# Substitutions at a nanobody interface

The target is 2-amino-4-hydroxy-6-hydroxymethyldihydropteridine pyrophosphokinase from Verrucomicrobiota.

Target sequence: MKVGIGVGTNQGKREEQIREALAFLKRLTEGEHFLCSSIWETEPVDCPIGSPPFLNCVVEIDTSLSSRSLLQRLQDFEISQGRLPLSEREKNGPRPIDLDILYYGSNIIVEPDLLIPHPRICQRRFVLGPLAEIRPELILPGYSKTIKSLLHELDKNNTRLDKTPEK

Starting nanobody binder, numbered sequentially rather than by an antibody scheme: EVQLVESGGGLVQPGGSLRLSCAASDYTIRFTTMGWYRQAPGKGREFVAAIIPGGARVYADSVKGRFTISRDNSKNTVYLQMNSLRAEDTAVYYCAAVDESQDRLAYWGQGTQVTVSS

A model of the two together, with the target as the first chain:
């Protein structure tokens, strides 16, 4: 099963956290299938004063894990890196690394705590950009346009998004 | 504050039709997953239908071919057209939406009662 995973962080030693996540995902993939985008940096929006920029990338792995088992493995890794228990995560506690399932083969899953494809993928340039680097021609289940086309539409509709000229 | 308000429930005979509405406030439905769930007395809440951002509509097997989910972005409203209603469709119907901070269905309406009875 080909699975897209978003990797993101804006806390702590961000570059080291990305490297740890990529090493984890490389161990998790079955066989040699491992696609990884470049690392993107985006400015924080609606974040506390002094928040560092986000680092994001997208990975595609191959797995025989069920979507539920995969979710559990990703959550276990996040806990191992975040130092805070799950109960404090419910209070928006700090999480140095986020791993999100973007797609899981050709499946559409609508469960209250598991939504696949990721429900906000079309609105996130920091997901679509990296994903277009590794899978520009991918058409997500339930969609009619390629990742490249979705990214183009996002940029067209949000020309003021993140590329503010120096003034 | 995000609010989802269901309406359109009522008493209907078997074979009849109803159209449920879910009006959202302080929440834009266009770019997100919206769903309908239902709960019969003494039973757990079960999935009925959803519409995802890509436009695909997903249905429980028990309602396929009879129910249609749709949305009107200009009215910020999601609909559930229910045709060929059966007694087993009797339930409180809930609208659900994604909480963007959790990426899960965490906003729920108060529900609207649908009763199918001869």
């Amino acid at each position: 099963m080909k699975v897209g995973i978003g990797v993101g962080t804006n806390q702590g030693k961000r570059e080291e956290q990305i490297r740890e996540a990529l090493a984890f995902l490389k161990r998790l993939t079955e066989g040699e299938h491992f696609l990884c985008s470049s690392i993107w940096e985006t400015e924080p929006v609606d974040c506390p004063i002094g928040s560092p920029p986000f680092l994001n990338c997208v990975v595609e792995i191959d797995t025989s894990l069920s979507s539920r088992s995969l979710l559990q493995r990703l959550q276990d890794f996040e806990i191992s890196q975040g130092r805070l228990p799950l109960s404090e995560r419910e209070k928006n506690g700090p999480r140095p690394i986020d791993l999100d399932i973007l797609y899981y083969g050709s499946n559409i899953i609508v469960e209250p705590d598991l939504l696949i494809p990721h429900p906000r993928i079309c609105q996130r340039r920091f997901v679509l950009g990296p994903l277009a680097e590794i899978r520009p021609e991918l058409i997500l289940p339930g969609y009619s346009k390629t990742i490249k086309s979705l990214l183009h539409e996002l940029d067209k509709n949000n020309t003021r998004l993140d590329k503010t000229p120096e003034k | 504050e995000v609010q989802l308000v269901e309406s359109g429930g009522g008493l209907v005979q078997p074979g009849g039709s109803l159209r449920l509405s879910c009006a959202a406030s302080d929440y834009t439905i266009r770019f997100t997953t919206m769903g309908w769930y239902r709960q019969a007395p003494g039973k757990g809440r079960e999935f009925v239908a959803a519409i995802i951002p890509g436009g695909a509509r997903v249905y429980a097997d028990s309602v396929k071919g009879r129910f249609t989910i749709s949305r009107d972005n200009s009215k910020n409203t999601v609909y559930l057209q229910m045709n060929s209603l059966r007694a087993e469709d009797t339930a409180v119907y809930y609208c659900a939406a994604v909480d963007e901070s959790q990426d899960r269905l965490a906003y729920w309406g108060q529900g609207t009662q649908v009763t199918v009875s001869s």

All structures and effects here are predicted by a model, and none has been checked by experiment.

## Candidate 1: G54S

Binder G54, in CDR2, only grazes target G142 and Y143. Substituting serine has a positive predicted effect, and this candidate becomes the parent, the best design so far. S54 hydrogen-bonds to the G142 backbone and rests against Y143. A small hydroxyl side chain probably suits this loop because it can reach the backbone with little added bulk.

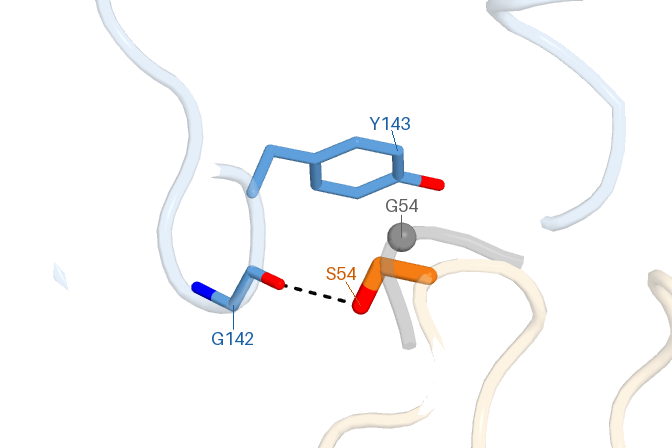
G54S beside target G142 and Y143, with the old residue in gray, the new in orange and target residues in blue. In every panel, a dashed line is a polar contact in that particular model; some don't hold up in repeat predictions, and the text doesn't count them.

## Candidate 2: P53K and S54I

In CDR2, binder P53 lies lightly against target P119 and Y143, while S54 bonds to target G142. The calculation strongly disfavors this pair, so the parent stays. K53 only brushes target P119 and Q123. I54 contacts G142 and Y143 but has no hydroxyl to bond with. Losing that bond, or proline's restraint on the loop, could be responsible.

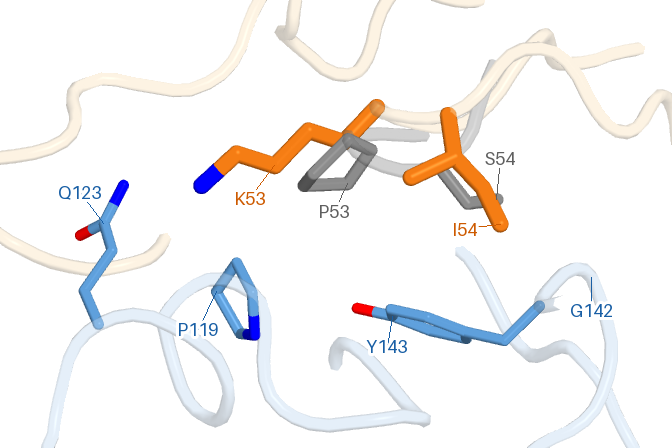
S54I and P53K with target P119, Q123, G142 and Y143.

## Candidate 3: E100L and D103A

Binder E100, in CDR3, lies against target R120 and makes a backbone hydrogen bond to it. Binder D103 bonds to target H118, contacts P119, and forms salt bridges with R120 and R124. Replacing both acids is predicted to be advantageous, and both substitutions are carried forward.

L100 lies against P119 and R120, and A103 against H118 and P119. Nonpolar contact may be worth more here than salt bridges, which must repay the cost of stripping water from charged groups. Neither substitution can be credited alone.

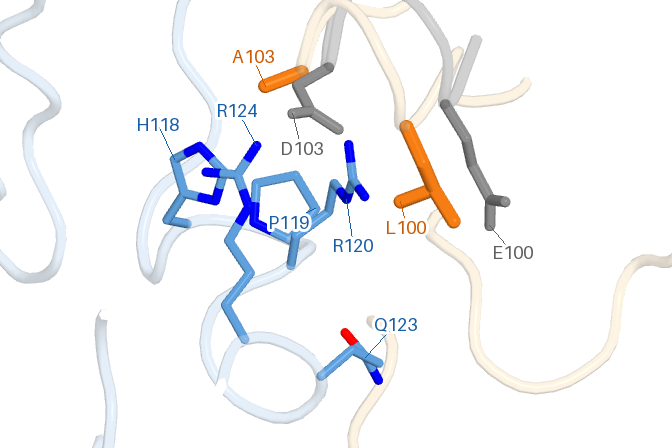
D103A and E100L with target H118, P119, R120 and R124.

## Candidate 4: S54G and S101E

Binder S54 engages target G142 and Y143, whereas S101 in CDR3 scarcely reaches target R120. The predicted effect is negative, and the parent is kept. G54 gives up the hydrogen bond, and E101 forms no salt bridge with R120. Given candidate 1, losing S54 is the likelier cause.

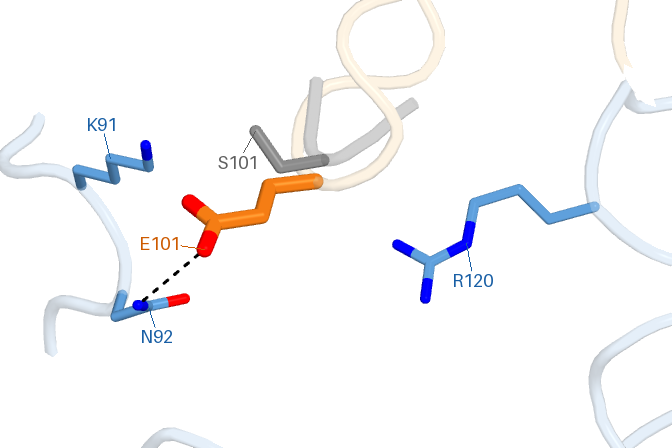
S101E near target K91, N92 and R120.

## Candidate 5: F31L and V98S

In the parent, F31 of CDR1 has no lasting target contact, and V98 of CDR3 touches target L115 and P119. This pair is favored by the calculation and gives the new parent.

L31 meets target Q123, and S98 retains the P119 contact. Elsewhere, binder T33 now touches L115, binder S101 makes a backbone hydrogen bond to target R124, and binder A103 pairs its backbone with that of L115. The loops may be settling into a closer fit, though the share of each substitution is unknown.

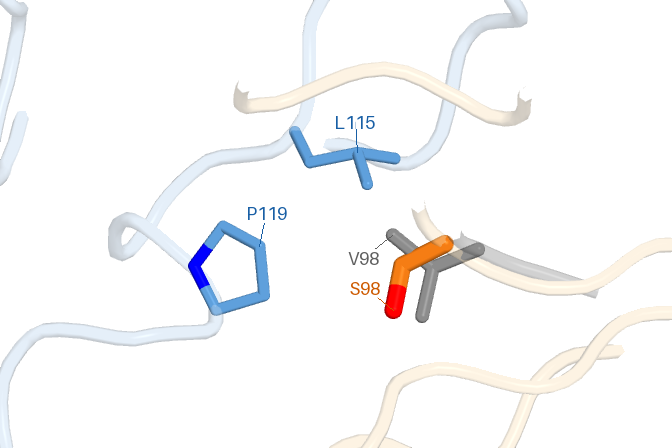
V98S with target L115 and P119.

## Candidate 6: S101E and Q102G

Binder S101 makes its backbone bond to target R124, and neighboring Q102 skims target P119. The substitutions are predicted to be tolerated, without gain, so the parent stands. E101 makes a backbone bond to target H118, G102 has only faint contacts, and binder L100 takes over the bond to R124. These gains may offset losses such as the backbone pairing of binder A103.

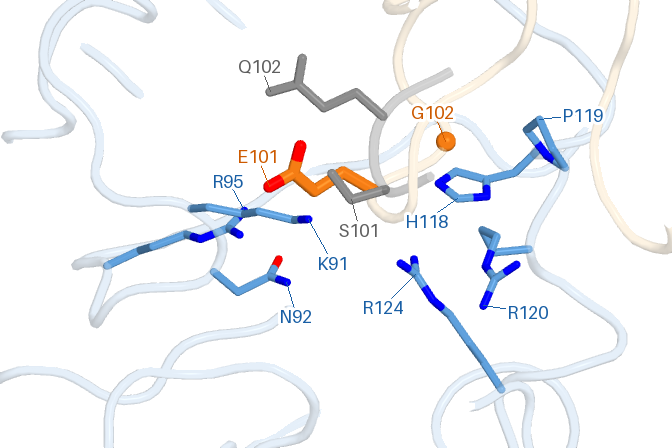
S101E and Q102G with nearby target residues, including H118, P119, R120 and R124.

## Candidate 7: T32N and S54G

Binder T32, in CDR1, has no regular partner, while S54 holds target G142 and Y143. The predicted effect is about neutral, and neither substitution is kept. N32 gains a hydrogen bond to target R120 as G54 loses the one to G142. One change plausibly compensates for the other, so this does not show that S54 is dispensable.

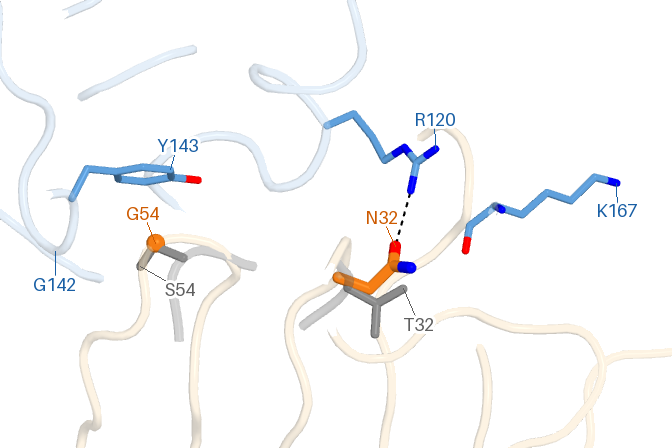
S54G and T32N with target R120, G142 and Y143.

## Candidate 8: I29V and A56G

Binder I29, in CDR1, makes no persistent contact, and A56, in CDR2, sits against target G142. Shortening both is predicted to be very damaging, and the parent remains. V29 also lacks a partner, and G56 hardly reaches G142, although binder I52 gains contacts with target G142 and Y143. Loss of the alanine methyl is a plausible cause, but V29 could also act within the binder.

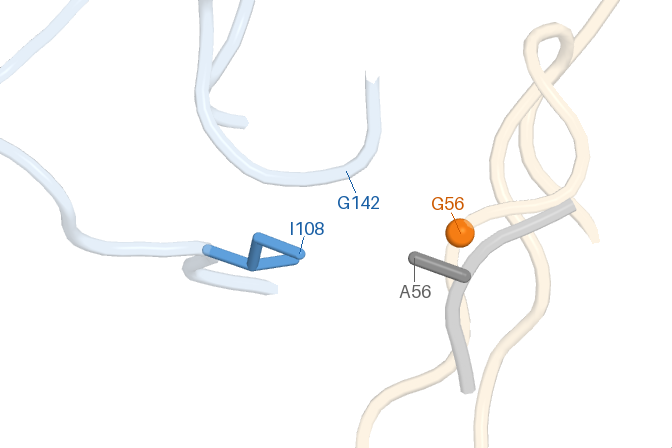
A56G with target I108 and G142.

## Candidate 9: D99G and A103T

In CDR3, binder D99 has no stable target contact. A103 nestles against target L115, H118 and P119, its backbone bonded to L115. The predicted effect is strongly negative, so the pair is dropped.

G99 just brushes target R120. T103 keeps the backbone bond but fits closely only against H118, and binder S101 loses its bond to target R124. Branched threonine may fit poorly, and glycine may loosen the loop.

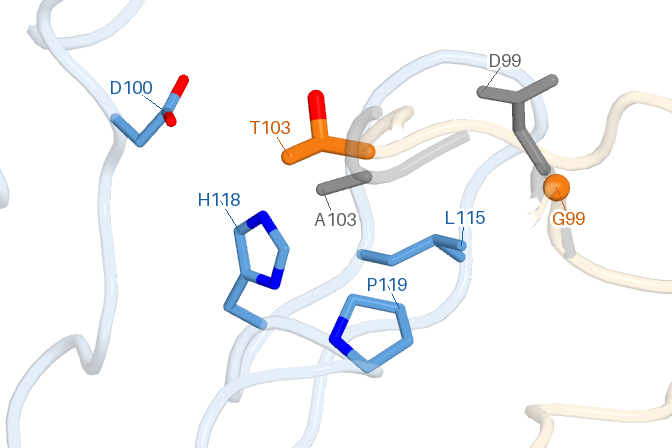
A103T and D99G with target D100, L115, H118 and P119.

## Candidate 10: T28L and L31V

Of these CDR1 residues, T28 has no consistent partner and L31 leans on target Q123. The candidate is disfavored by the calculation and set aside. L28 finds no partner either, and V31 only skirts target P119, R120 and Q123. Valine may be too short, or an exposed leucine at 28 may carry its own cost.

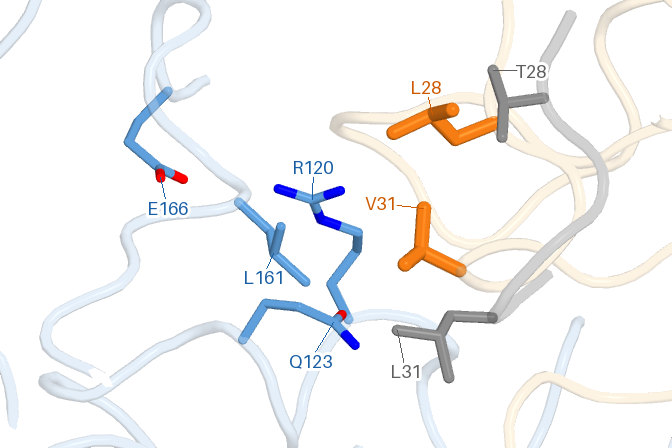
L31V and T28L with target R120, Q123, L161 and E166.

## Candidate 11: S54E and L105K

Binder S54 bonds to target G142. L105, in CDR3, lies against target P112 and L115 and pairs its backbone with P112. Introducing the two charges is predicted to be severely damaging, and the parent is retained. The binder cannot be placed reliably, so the new contacts are unknown. Lysine at a nonpolar patch and glutamate in place of a small hydrogen-bond donor are both plausible liabilities.

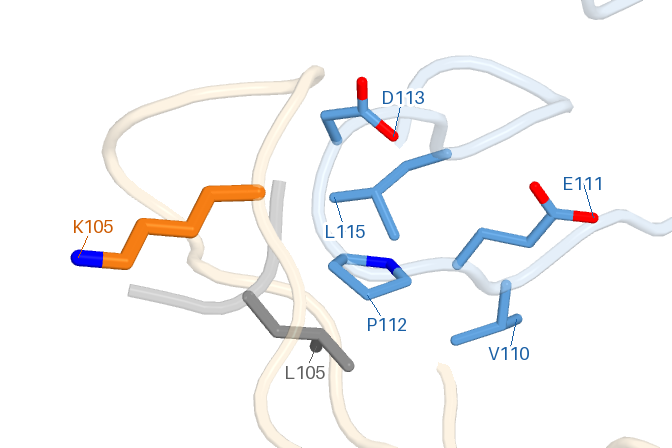
L105K with target V110, E111, P112, D113 and L115.

## Candidate 12: A56G

This substitution removes only the methyl group of binder A56, which touches target G142. The calculation strongly disfavors it, and alanine stays. G56 keeps little contact with G142, while binder T33 and S98 lose their contacts with target L115 and P119. The methyl probably fills space beside the target glycine and may also steady CDR2. This substitution could by itself account for candidate 8.

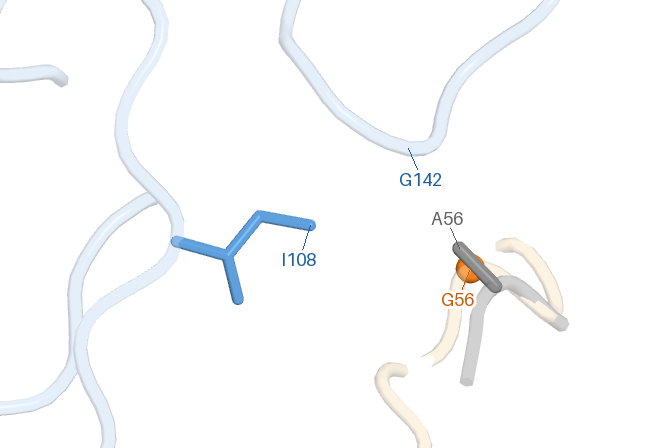
A56G beside target I108 and G142.

## Candidate 13: L31N and I52L

Binder L31 contacts target Q123, and I52, in CDR2, contacts target I108. The pair is predicted to be tolerated, with no advantage, and the parent is unchanged. L52 preserves the hydrophobic contact with I108, while N31 only grazes Q123. Close contact at position 31 therefore seems dispensable, and its loss is an incomplete explanation for candidate 10.

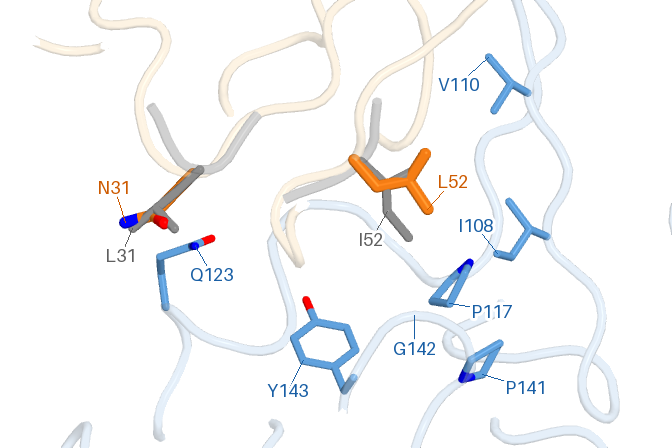
I52L and L31N with surrounding target residues, including I108, V110 and Q123.

## Candidate 14: S98A

Binder S98 rests on target P119. Removing its hydroxyl has a negative predicted effect, so serine is kept. A98 still touches P119, but binder T33 parts from target L115. That contact was also absent with V98, so serine may help position the loops, although no hydrogen bond to the target explains the preference.

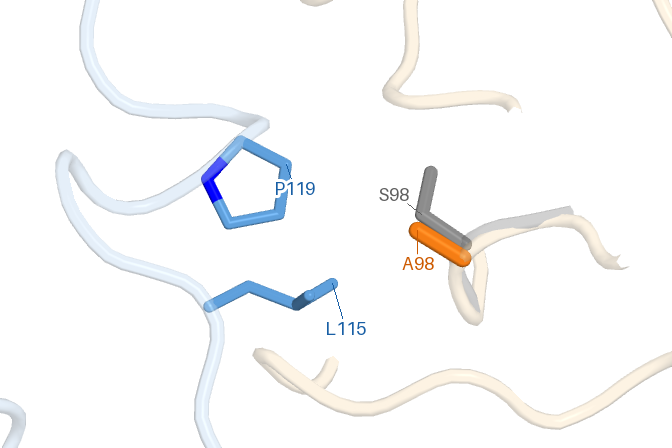
S98A with target L115 and P119.

## Candidate 15: A103T

Binder A103, seated against target L115, H118 and P119, is now changed alone. Threonine is predicted to be highly damaging and is not adopted. T103 retains only H118 and loses the backbone bond to L115. Binder S98 and S101 also lose their links to target P119 and R124. The extra bulk probably displaces CDR3, and the penalty does not require the D99G of candidate 9.

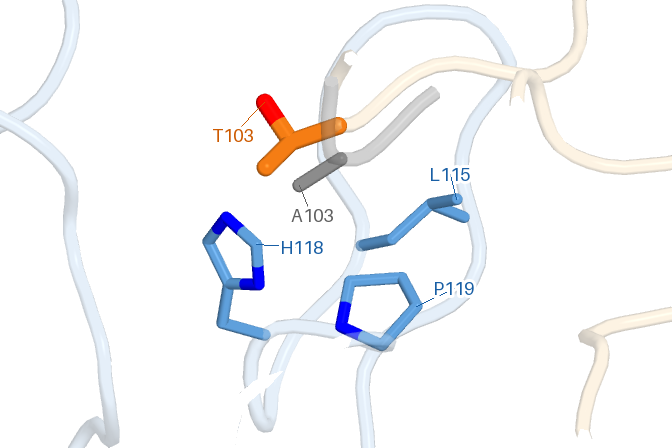
A103T with target L115, H118 and P119.

## Candidate 16: R30I and A103Y

Binder R30, in CDR1, has no sustained contact, whereas A103 adjoins target L115, H118 and P119. This candidate is heavily disfavored by the calculation, leaving the parent in place.

I30 gains no partner. Y103 hydrogen-bonds to target D100 and H118, but the backbone pairing with L115 disappears, along with contacts made by binder T33, S98 and S101. The new bonds apparently cannot repay that disruption, although R30I may contribute.

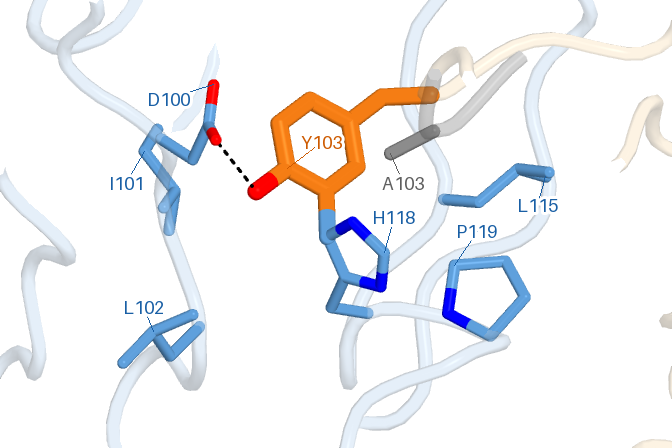
A103Y with nearby target residues, including D100, L115, H118 and P119.

## The final design

The best design is candidate 5, carrying F31L, G54S, V98S, E100L and D103A. The calculation strongly favors it over the start and predicts its interface with confidence.

Final sequence: EVQLVESGGGLVQPGGSLRLSCAASDYTIRLTTMGWYRQAPGKGREFVAAIIPSGARVYADSVKGRFTISRDNSKNTVYLQMNSLRAEDTAVYYCAASDLSQARLAYWGQGTQVTVSS

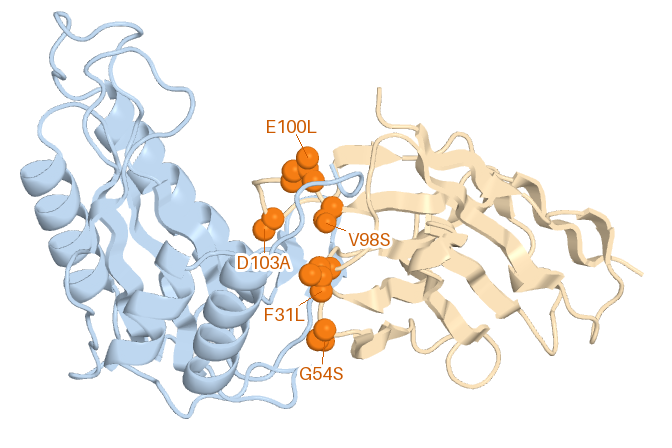
The final complex, with the target in pale blue, the binder in pale orange and side chains that differ from the start as orange spheres.

## What this target wants from a binder

The predictions favor nonpolar side chains over target I108, V110, P112 and L115. Binder I52 and V58 cover I108, F47 and A50 cover V110, Y37 and W108 meet P112, and L105 spans P112 and L115. Most of these were never varied, so their roles are inferred from the modelled structure. Leucine appears acceptable at 52.

At target G142 and Y143, the preference is for small binder side chains: a hydrogen-bonding serine at 54 and alanine at 56. In CDR3, it is for serine at 98 and alanine at 103, in a loop whose backbone bonds reach target P112, L115, R120 and R124. Those arginines do not appear to need acidic partners at binder positions 100, 101 or 103.

The predictions argue against glycine at 54 or 56, alanine at 98, and branched or bulky residues at 103. The pairs P53K with S54I, S54E with L105K, and, less severely, T28L with L31V are also disfavored, though the blame within each pair is unresolved.